User: What surface does this antibody Fv cover on its target, an Lrp/AsnC family transcriptional regulator from a Bacillota bacterium?

Target, possibly a single domain: MGLRAYFLLKVKSETGRDDLRNGVLELEEIPDVDYVEPVAGAFDLVVMTETPSSLEEITAKIAGLPWVDNFTTLRVVDLFDRQTPYPGEGA

Starting Fv: VH: DVQLQESGPSLVKPSQTLSLTCSVTGDSVTSEMWSWIRKFPGNRLEYMGYVKRVGKARYNPSLKSRISITRDTSKNQYYLDLNSVTTEDTATYYCANGDLEYWGQGTLVTVSA VL: DIVLTQSPATLSVTPGNSVSLSCRASQSVSTELHWYQQKSHESPRLLIKAASTLESGIPSRFSGSGSGTDFTLSINSVETEDFGMYFCQQSESFPLTFGGGTKLEIK

The two are predicted to dock like this:
């Protein structure tokens, strides 16, 4: 039912720095999106999401962004049944 | 064992704001998503919206901009505010977790002049 | 919004007989379809999640099946405590939506 997932995005090679900034802001306006982190390495952005519905809606929104080349989805699993506060709660 | 309890007025006049509190015990209000649902006379259920672990909220478009869901971590509570109510907002209001597995007992709110 | 249509609206049954309740979605919800029971003056109780997964503590006479748009809740050998309202609910798409309910009553 409720789902947490990470989307690992690669942007199109012609994407300039200003266009990437605008892309991050566009992602952050999506209700399911909690964080967007620009990264170096195999991917360009890490997008963390949380939704009470399936991932189909957020997946379709990300797939529809013309500046996104491709992405990989990692669904969060509960390995230890830990009740850790969400990032930023206790900071 | 998570427990949820709704509280608030049972009678609200048209055009006023309906304000309800959900008190959460057995879990932290910041460790899960929390929802509001209502059941109209005639057994129609409507999902109203939720607040996420990071504090962002999302609302059913049917409620337009009349709804607000917030929380208070120090009291371990979350809240429903529904503005500009009419008699069509008369319903039993439930708080629930994000998976809709744990529900409060429900509180009937009547909107009447 | 995804509309869930439950049929029949009322189902009369003699205890000991078996019944099936139908839920039809206006578009595919994959297996993101859940079943609730609500008795008078009680909160909804989750019976089946993800079309066919029986919740802990729910009697094995309850079962669910289906995917896509057509779903069935089956109760084998109905008992007197089973009478009440049954709702389907989808979590494929926001907003989450509920069916109109089926009332299960004694014949």
């Amino acid at each position: 039912m409720g789902l947490r997932a990470y989307f690992l995005l690669k942007v199109k090679s012609e994407t300039g720095r200003d266009d990437l900034r605008n892309g991050v802001l566009e992602l952050e306006e999506i209700p399911d999106v909690d964080y967007v982190e620009p990264v170096a390495g195999a991917f360009d952005l890490v997008v963390m999401t949380e939704t009470p519905s399936s991932l189909e809606e957020i997946t379709a929104k990300i797939a529809g962004l013309p500046w996104v080349d491709n992405f990989t989805t990692l669904r969060v699993v509960d390995l230890f049944d830990r009740q850790t506060p969400y990032p930023g709660e206790g900071a | 064992d998570v427990q949820l309890q709704e509280s608030g007025p049972s009678l609200v006049k048209p055009s006023q704001t309906l304000s309800l509190t959900c008190s959460v015990t057995g879990d932290s209000v910041t460790s899960e998503m929390w929802s509001w649902i209502r059941k109209f006379p005639g057994n129609r259920l409507e999902y109203m919206g939720y607040v996420k672990r990071v504090g962002k909220a999302r609302y059913n478009p049917s409620l337009k901009s009349r709804i607000s869901i917030t929380r208070d971590t120090s009291k371990n509570q979350y809240y429903l505010d529904l503005n500009s109510v009419t008699t069509e907002d008369t319903a039993t209001y439930y708080c629930a977790n994000g998976d809709l597995e744990y529900w409060g007992q429900g509180t009937l709110v009547t909107v009447s002049a | 919004d995804i509309v869930l249509t439950q049929s029949p609206a009322t189902l009369s049954v003699t205890p000991g007989n078996s019944v099936s309740l139908s839920c039809r979605a206006s578009q595919s919800v994959s297996t993101e379809l859940h079943w609730y029971q609500q008795k008078s003056h009680e909160s909804p109780r989750l019976l089946i999640k993800a079309a066919s997964t029986l919740e802990s503590g729910i009697p094995s006479r309850f079962s669910g099946s289906g995917s896509g748009t057509d779903f069935t809740l089956s109760i084998n050998s109905v008992e007197t405590e089973d009478f009440g309202m049954y709702f389907c609910q989808q979590s494929e798409s926001f907003p989450l939506t509920f069916g109109g309910g089926t009332k299960l009553e004694i014949k």

Model: It covers an acidic patch: the N-terminus, the stretch from Pro31 to Asp34, and the run from strand residue Glu50 through a loop to helical Glu56 and Glu57. All structures and binding outcomes here are computed predictions, not measurements.

Antibody residues carry HC or LC, for heavy or light chain, and are numbered sequentially along each chain; unlabelled residues are the target's. Each mutant is compared with the template, the best design so far.

User: HC Asp99, in CDR-H3, lies against Met1 and hydrogen bonds to the Gly2 backbone. I say HC D99A would impair recognition. True?

Model: Not true; predicted recognition stays steady. Alanine loses the hydrogen bond but still touches Met1, so that bond seems dispensable.

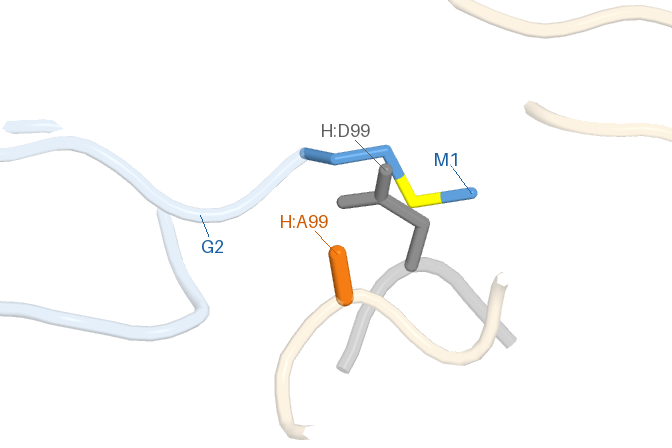
HC D99A beside Met1 and Gly2, with the old side chain gray, the new one orange and target residues blue. These views use one predicted model apiece and draw its polar contacts as dashes; the text goes by what most predictions agree on, which may be fewer bonds.

User: HC Tyr50, in CDR-H2, rests on Pro52. Should I expect HC Y50H to leave binding intact, or change it?

Model: Expect it to stay intact. Histidine also rests on Pro52, suggesting a smaller ring suffices. Elsewhere, LC Ser93 gains a hydrogen bond to Glu57, while HC Arg58 loses its salt bridge there and HC Lys52 its bond to the Glu50 backbone.

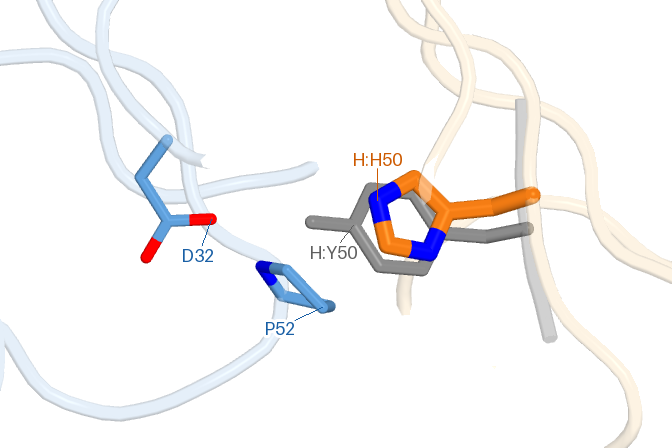
HC Y50H with Asp32 and Pro52.

User: HC Met33, in CDR-H1, nestles against Glu50, Thr51 and Pro52. Does HC M33K push affinity up or down?

Model: Predicted affinity goes far down, and no reliable binding arrangement emerges. Despite the nearby Glu50, this spot probably needs nonpolar packing, and burying lysine's charge would be costly.

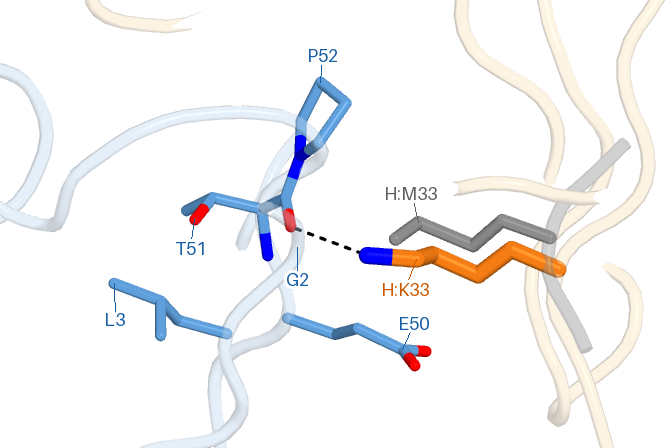
HC M33K with Gly2, Leu3, Glu50, Thr51 and Pro52.

User: LC Phe94, in CDR-L3, only grazes Pro52, Ser53 and Glu57. Does the LC F94L mutant lose affinity?

Model: No, modelled affinity is preserved. Leucine settles against Pro52 and Ser53, apparently a fair exchange for the loosely placed ring.

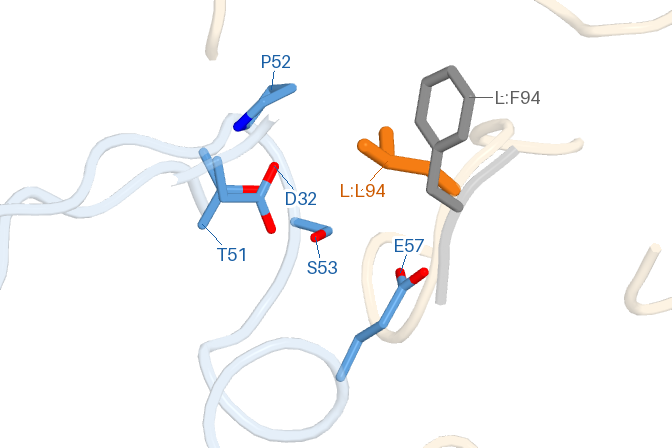
LC F94L with Asp32, Thr51, Pro52, Ser53 and Glu57.

User: LC Glu92, also in CDR-L3, hydrogen bonds to Ser54 and leans on the like-charged Glu56. How does LC E92D fare against the template?

Model: About equally, in the prediction. Aspartate still bonds to Ser54 and adds a backbone-to-backbone link, but no longer leans on Glu56. Its charge remains close to that glutamate, so the chemistry changes little.

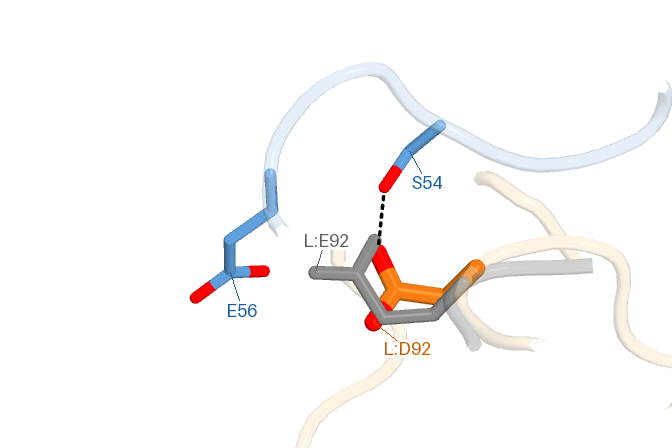
LC E92D with Ser54 and Glu56.

User: In CDR-H1, HC Thr30 has no lasting contact and HC Ser31 brushes Gln83; in CDR-H2, HC Lys56 bonds to the Val33 backbone. Combining HC T30H, S31H and K56A would impair recognition. True?

Model: Not true; computed recognition holds steady. None of the new residues keeps a contact. HC Tyr50 and HC Lys52 pick up interactions with Asp32, while HC Lys52 lets go of the Pro31 backbone and HC Val54 of Tyr86. These shifts may offset one another, but the mutations' separate effects are unknown.

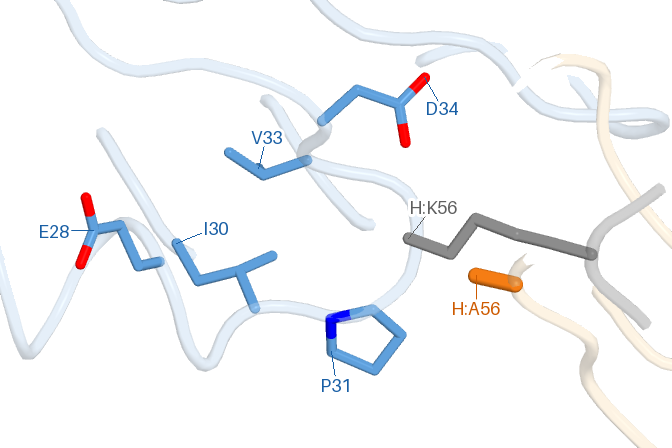
HC K56A with Glu28, Ile30, Pro31, Val33 and Asp34.

User: Should I expect HC T30V alone, at that position without steady contacts, to change binding?

Model: No, predicted binding is unchanged. Valine just brushes Glu89, and HC Arg53 loses a backbone hydrogen bond to Glu50. The mutation probably sits too far out to matter much.

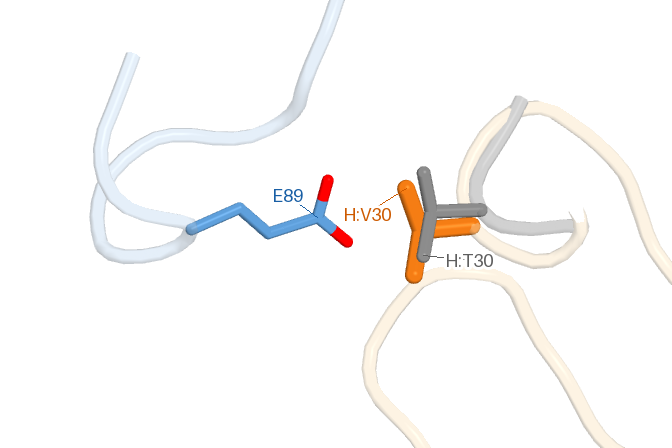
HC T30V with Glu89.

User: HC Arg53, in CDR-H2, holds Glu50 through packing, a salt bridge and a backbone hydrogen bond, close to the like-charged Arg4. What is your view of HC R53K: affinity up or down?

Model: Down, as modelled. Lysine keeps the same kinds of contact, so they don't explain the drop. Arginine's broad, flat guanidinium group may fit here better than a compact amine.

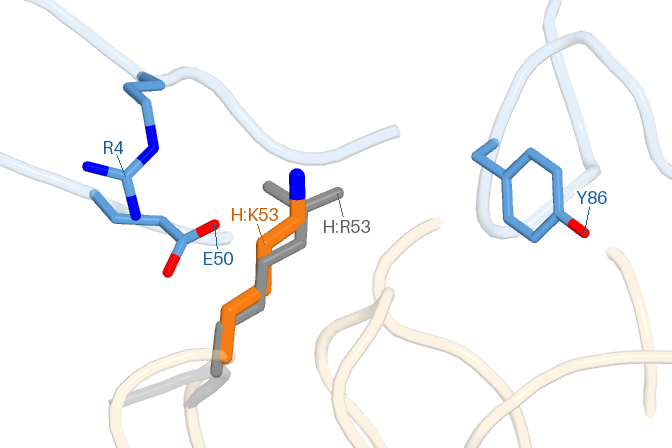
HC R53K with Arg4, Glu50 and Tyr86.

User: Back to the HC Tyr50 ring on Pro52. Does HC Y50R lose affinity?

Model: Yes, predicted affinity falls sharply, and the complex has no dependable pose. Since histidine is tolerated, the proline probably favors a ring over a long, charged chain. HC Lys52 and HC Arg58 may also make another positive charge unwelcome.

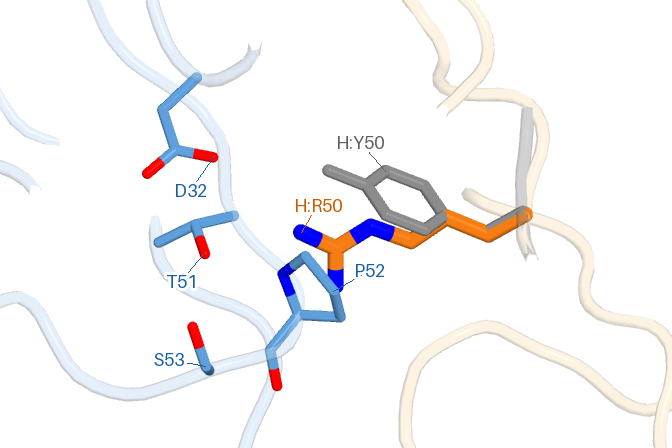
HC Y50R overlaid on the template's pose, with Asp32, Thr51, Pro52 and Ser53.

User: How does LC F94W compare with the template, whose phenylalanine skims Pro52, Ser53 and Glu57?

Model: It is predicted to fare better and becomes the template. Tryptophan sits against Pro52. Leucine reaches that proline too without a gain, so the benefit plausibly comes from the broad indole face, a good partner for a proline ring.

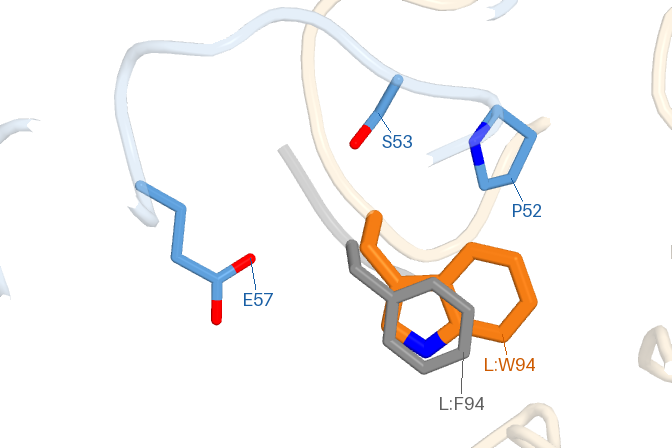
LC F94W with Pro52, Ser53 and Glu57.

User: LC Glu92 now bonds to Ser54 through its backbone, with its charge still near Glu56. LC E92L would impair recognition. True?

Model: Not true; modelled recognition stays level. Leucine keeps a backbone bond to Ser54 and touches Glu56. LC Glu32 gains contact with Ser54 and LC Lys49 with Met1, while HC Lys56 loses a bond to the Ile30 backbone. Removing the charge brings no evident net benefit.

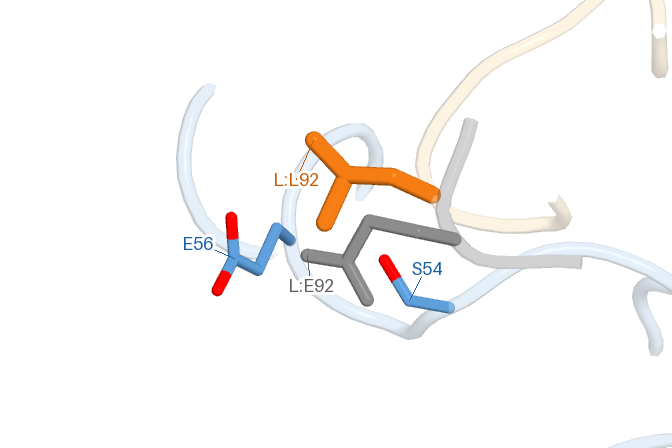
LC E92L with Ser54 and Glu56.

User: In this template, HC Arg53 lies against Arg4 and Tyr86 besides gripping Glu50. Should I expect HC R53L to leave binding intact?

Model: Expect a change for the worse. Leucine keeps the backbone bond and touches Arg4 and Glu50, but loses the salt bridge and Tyr86. HC Lys52, HC Lys56 and HC Arg58 each lose a polar contact, though LC Ser93 gains one. With lysine also falling short, arginine's shape seems to matter beyond its charge.

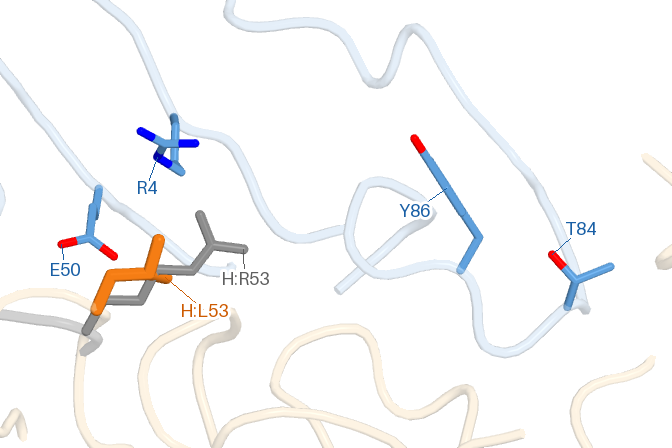
HC R53L with Arg4, Glu50, Thr84 and Tyr86.

User: HC Val54, in CDR-H2, touches Asp34 and Tyr86. Which way does HC V54M push affinity?

Model: Up, by the prediction, and this mutant becomes the template. Methionine keeps Asp34 and exchanges Tyr86 for Tyr35 and Met48. Its longer, flexible side chain likely reaches nonpolar surface on the strands that valine cannot.

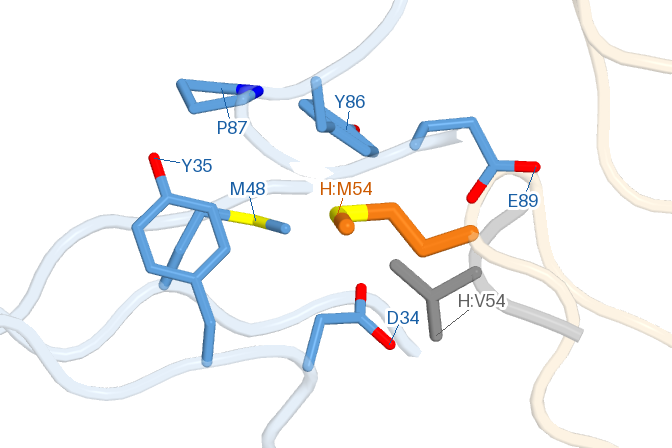
HC V54M with Asp34, Tyr35, Met48, Tyr86, Pro87 and Glu89.

User: Here LC Glu92 bonds to Ser54 through both backbone and side chain, still near Glu56. Does LC E92L lose affinity in this setting?

Model: No, computed affinity is preserved. Only the backbone bond remains, which suggests the main chain matters more here than the side chain.

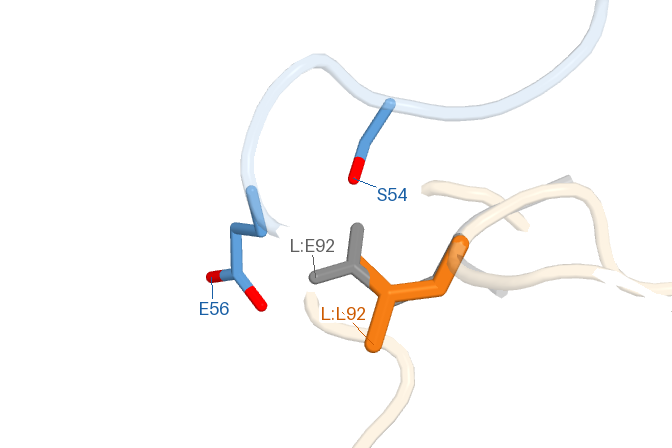
LC E92L with Ser54 and Glu56.

User: HC Arg58, in CDR-H2, lies on Pro31 and forms salt bridges with Asp32 and Glu57. How does HC R58H fare?

Model: About equally, as predicted. Histidine keeps Pro31 but gives up both bridges. New hydrogen bonds to Glu57 from LC Ser93 and the LC Trp94 backbone may compensate, along with HC Lys56 touching Pro31.

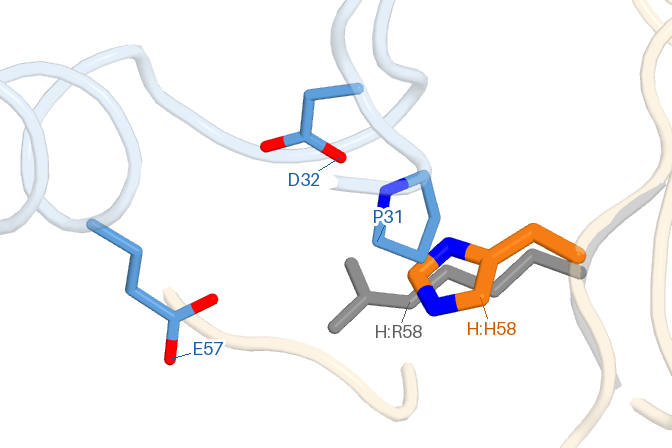
HC R58H with Pro31, Asp32 and Glu57.

User: HC Ala57, in CDR-H2, has no regular contact with the target. HC A57T would impair recognition. True?

Model: Not true; predicted recognition stays steady. Threonine makes no lasting contact either, presumably being out of reach.

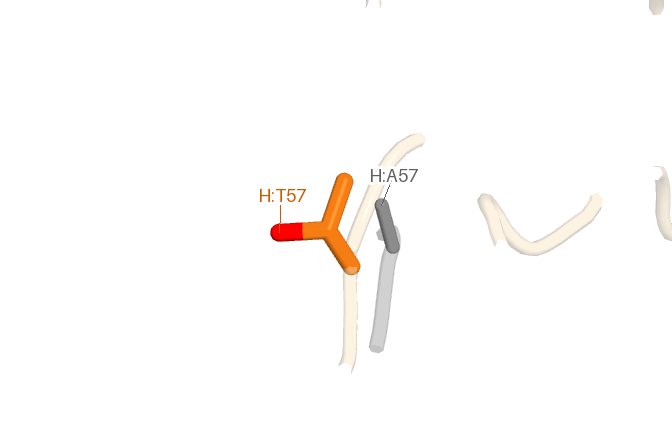
HC A57T, with no target residue near enough to draw.

User: LC Glu32, in CDR-L1, bonds to the Met1 backbone. In CDR-L3, LC Ser91 pairs backbones with Ser54, and LC Glu92 bonds to Ser54 near Glu56. Should I expect LC E32Y, S91F and E92L together to change binding?

Model: Yes, for the better in the prediction, and all three enter the template. Tyrosine leaves Met1, lies against Ser54 and Glu56, and hydrogen bonds to Glu56. Phenylalanine adds contact with Ser53, leucine touches Glu56, and both keep their backbone bonds to Ser54.

The set probably covers this loop more fully while removing two negative charges from an acidic neighborhood. LC E92L alone is neutral, so the gain seems to need at least one aromatic, but neither can be singled out.

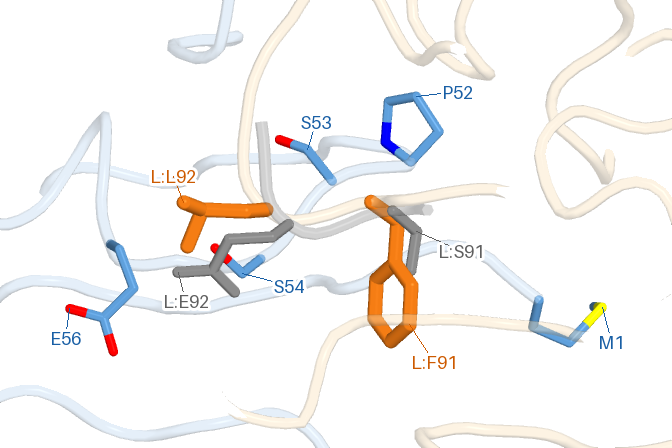
LC E92L and S91F with Met1, Pro52, Ser53, Ser54 and Glu56.

User: HC Arg58 still rests on Pro31 and bridges to Asp32 and Glu57. On this template, does HC R58H move affinity up or down?

Model: Neither direction, the prediction suggests. Histidine again keeps Pro31 and loses both bridges. HC Thr30 gains contact with Glu89, and HC Arg53 and HC Met54 with Tyr86. Two neutral results imply those bridges are replaceable.

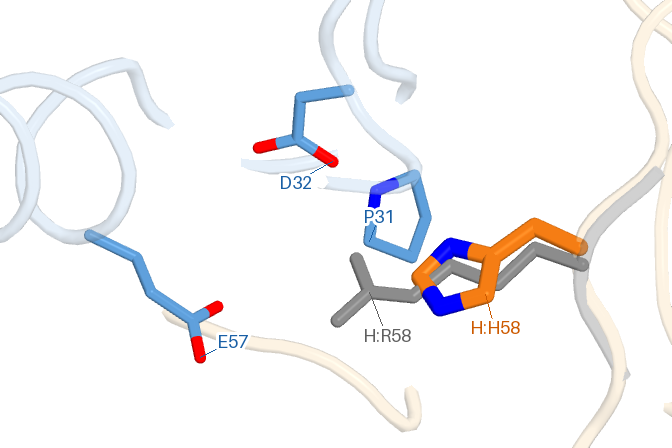
HC R58H with Pro31, Asp32 and Glu57.

User: Which design comes out best overall?

Model: The one carrying HC V54M with LC E32Y, S91F, E92L and F94W. It is predicted to bind far better than the starting Fv, with a confidently modelled interface.

Its sequences: VH: DVQLQESGPSLVKPSQTLSLTCSVTGDSVTSEMWSWIRKFPGNRLEYMGYVKRMGKARYNPSLKSRISITRDTSKNQYYLDLNSVTTEDTATYYCANGDLEYWGQGTLVTVSA VL: DIVLTQSPATLSVTPGNSVSLSCRASQSVSTYLHWYQQKSHESPRLLIKAASTLESGIPSRFSGSGSGTDFTLSINSVETEDFGMYFCQQFLSWPLTFGGGTKLEIK

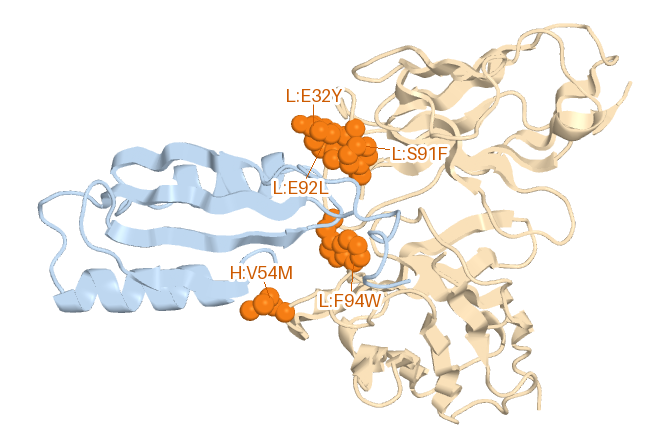
The whole final complex, with the target pale blue, the binder pale orange and side chains that differ from the start as orange spheres.

User: What does this target want from a binder?

Model: The predictions favor close, uncharged packing around Pro52: methionine at HC 33, a ring such as tyrosine or histidine at HC 50, and tryptophan at LC 94. They favor arginine at HC 53 beside Glu50, although its salt bridge is absent from the final model, and a long nonpolar residue at HC 54 reaching Met48. HC Lys52 anchors Asp34 and nearby backbone groups, but no mutant tests it.

Along Ser53 to Glu56, they favor LC Tyr32, LC Phe91 and LC Leu92 as a set, with the backbone bonds to Ser54 retained. HC 30, 57, 58 and 99 tolerate the replacements tried.

The main thing to avoid is adding positive charge simply because the target is acidic: lysine at HC 33 and arginine at HC 50 give the largest predicted losses. Replacing HC Arg53 is also disfavored, even with lysine.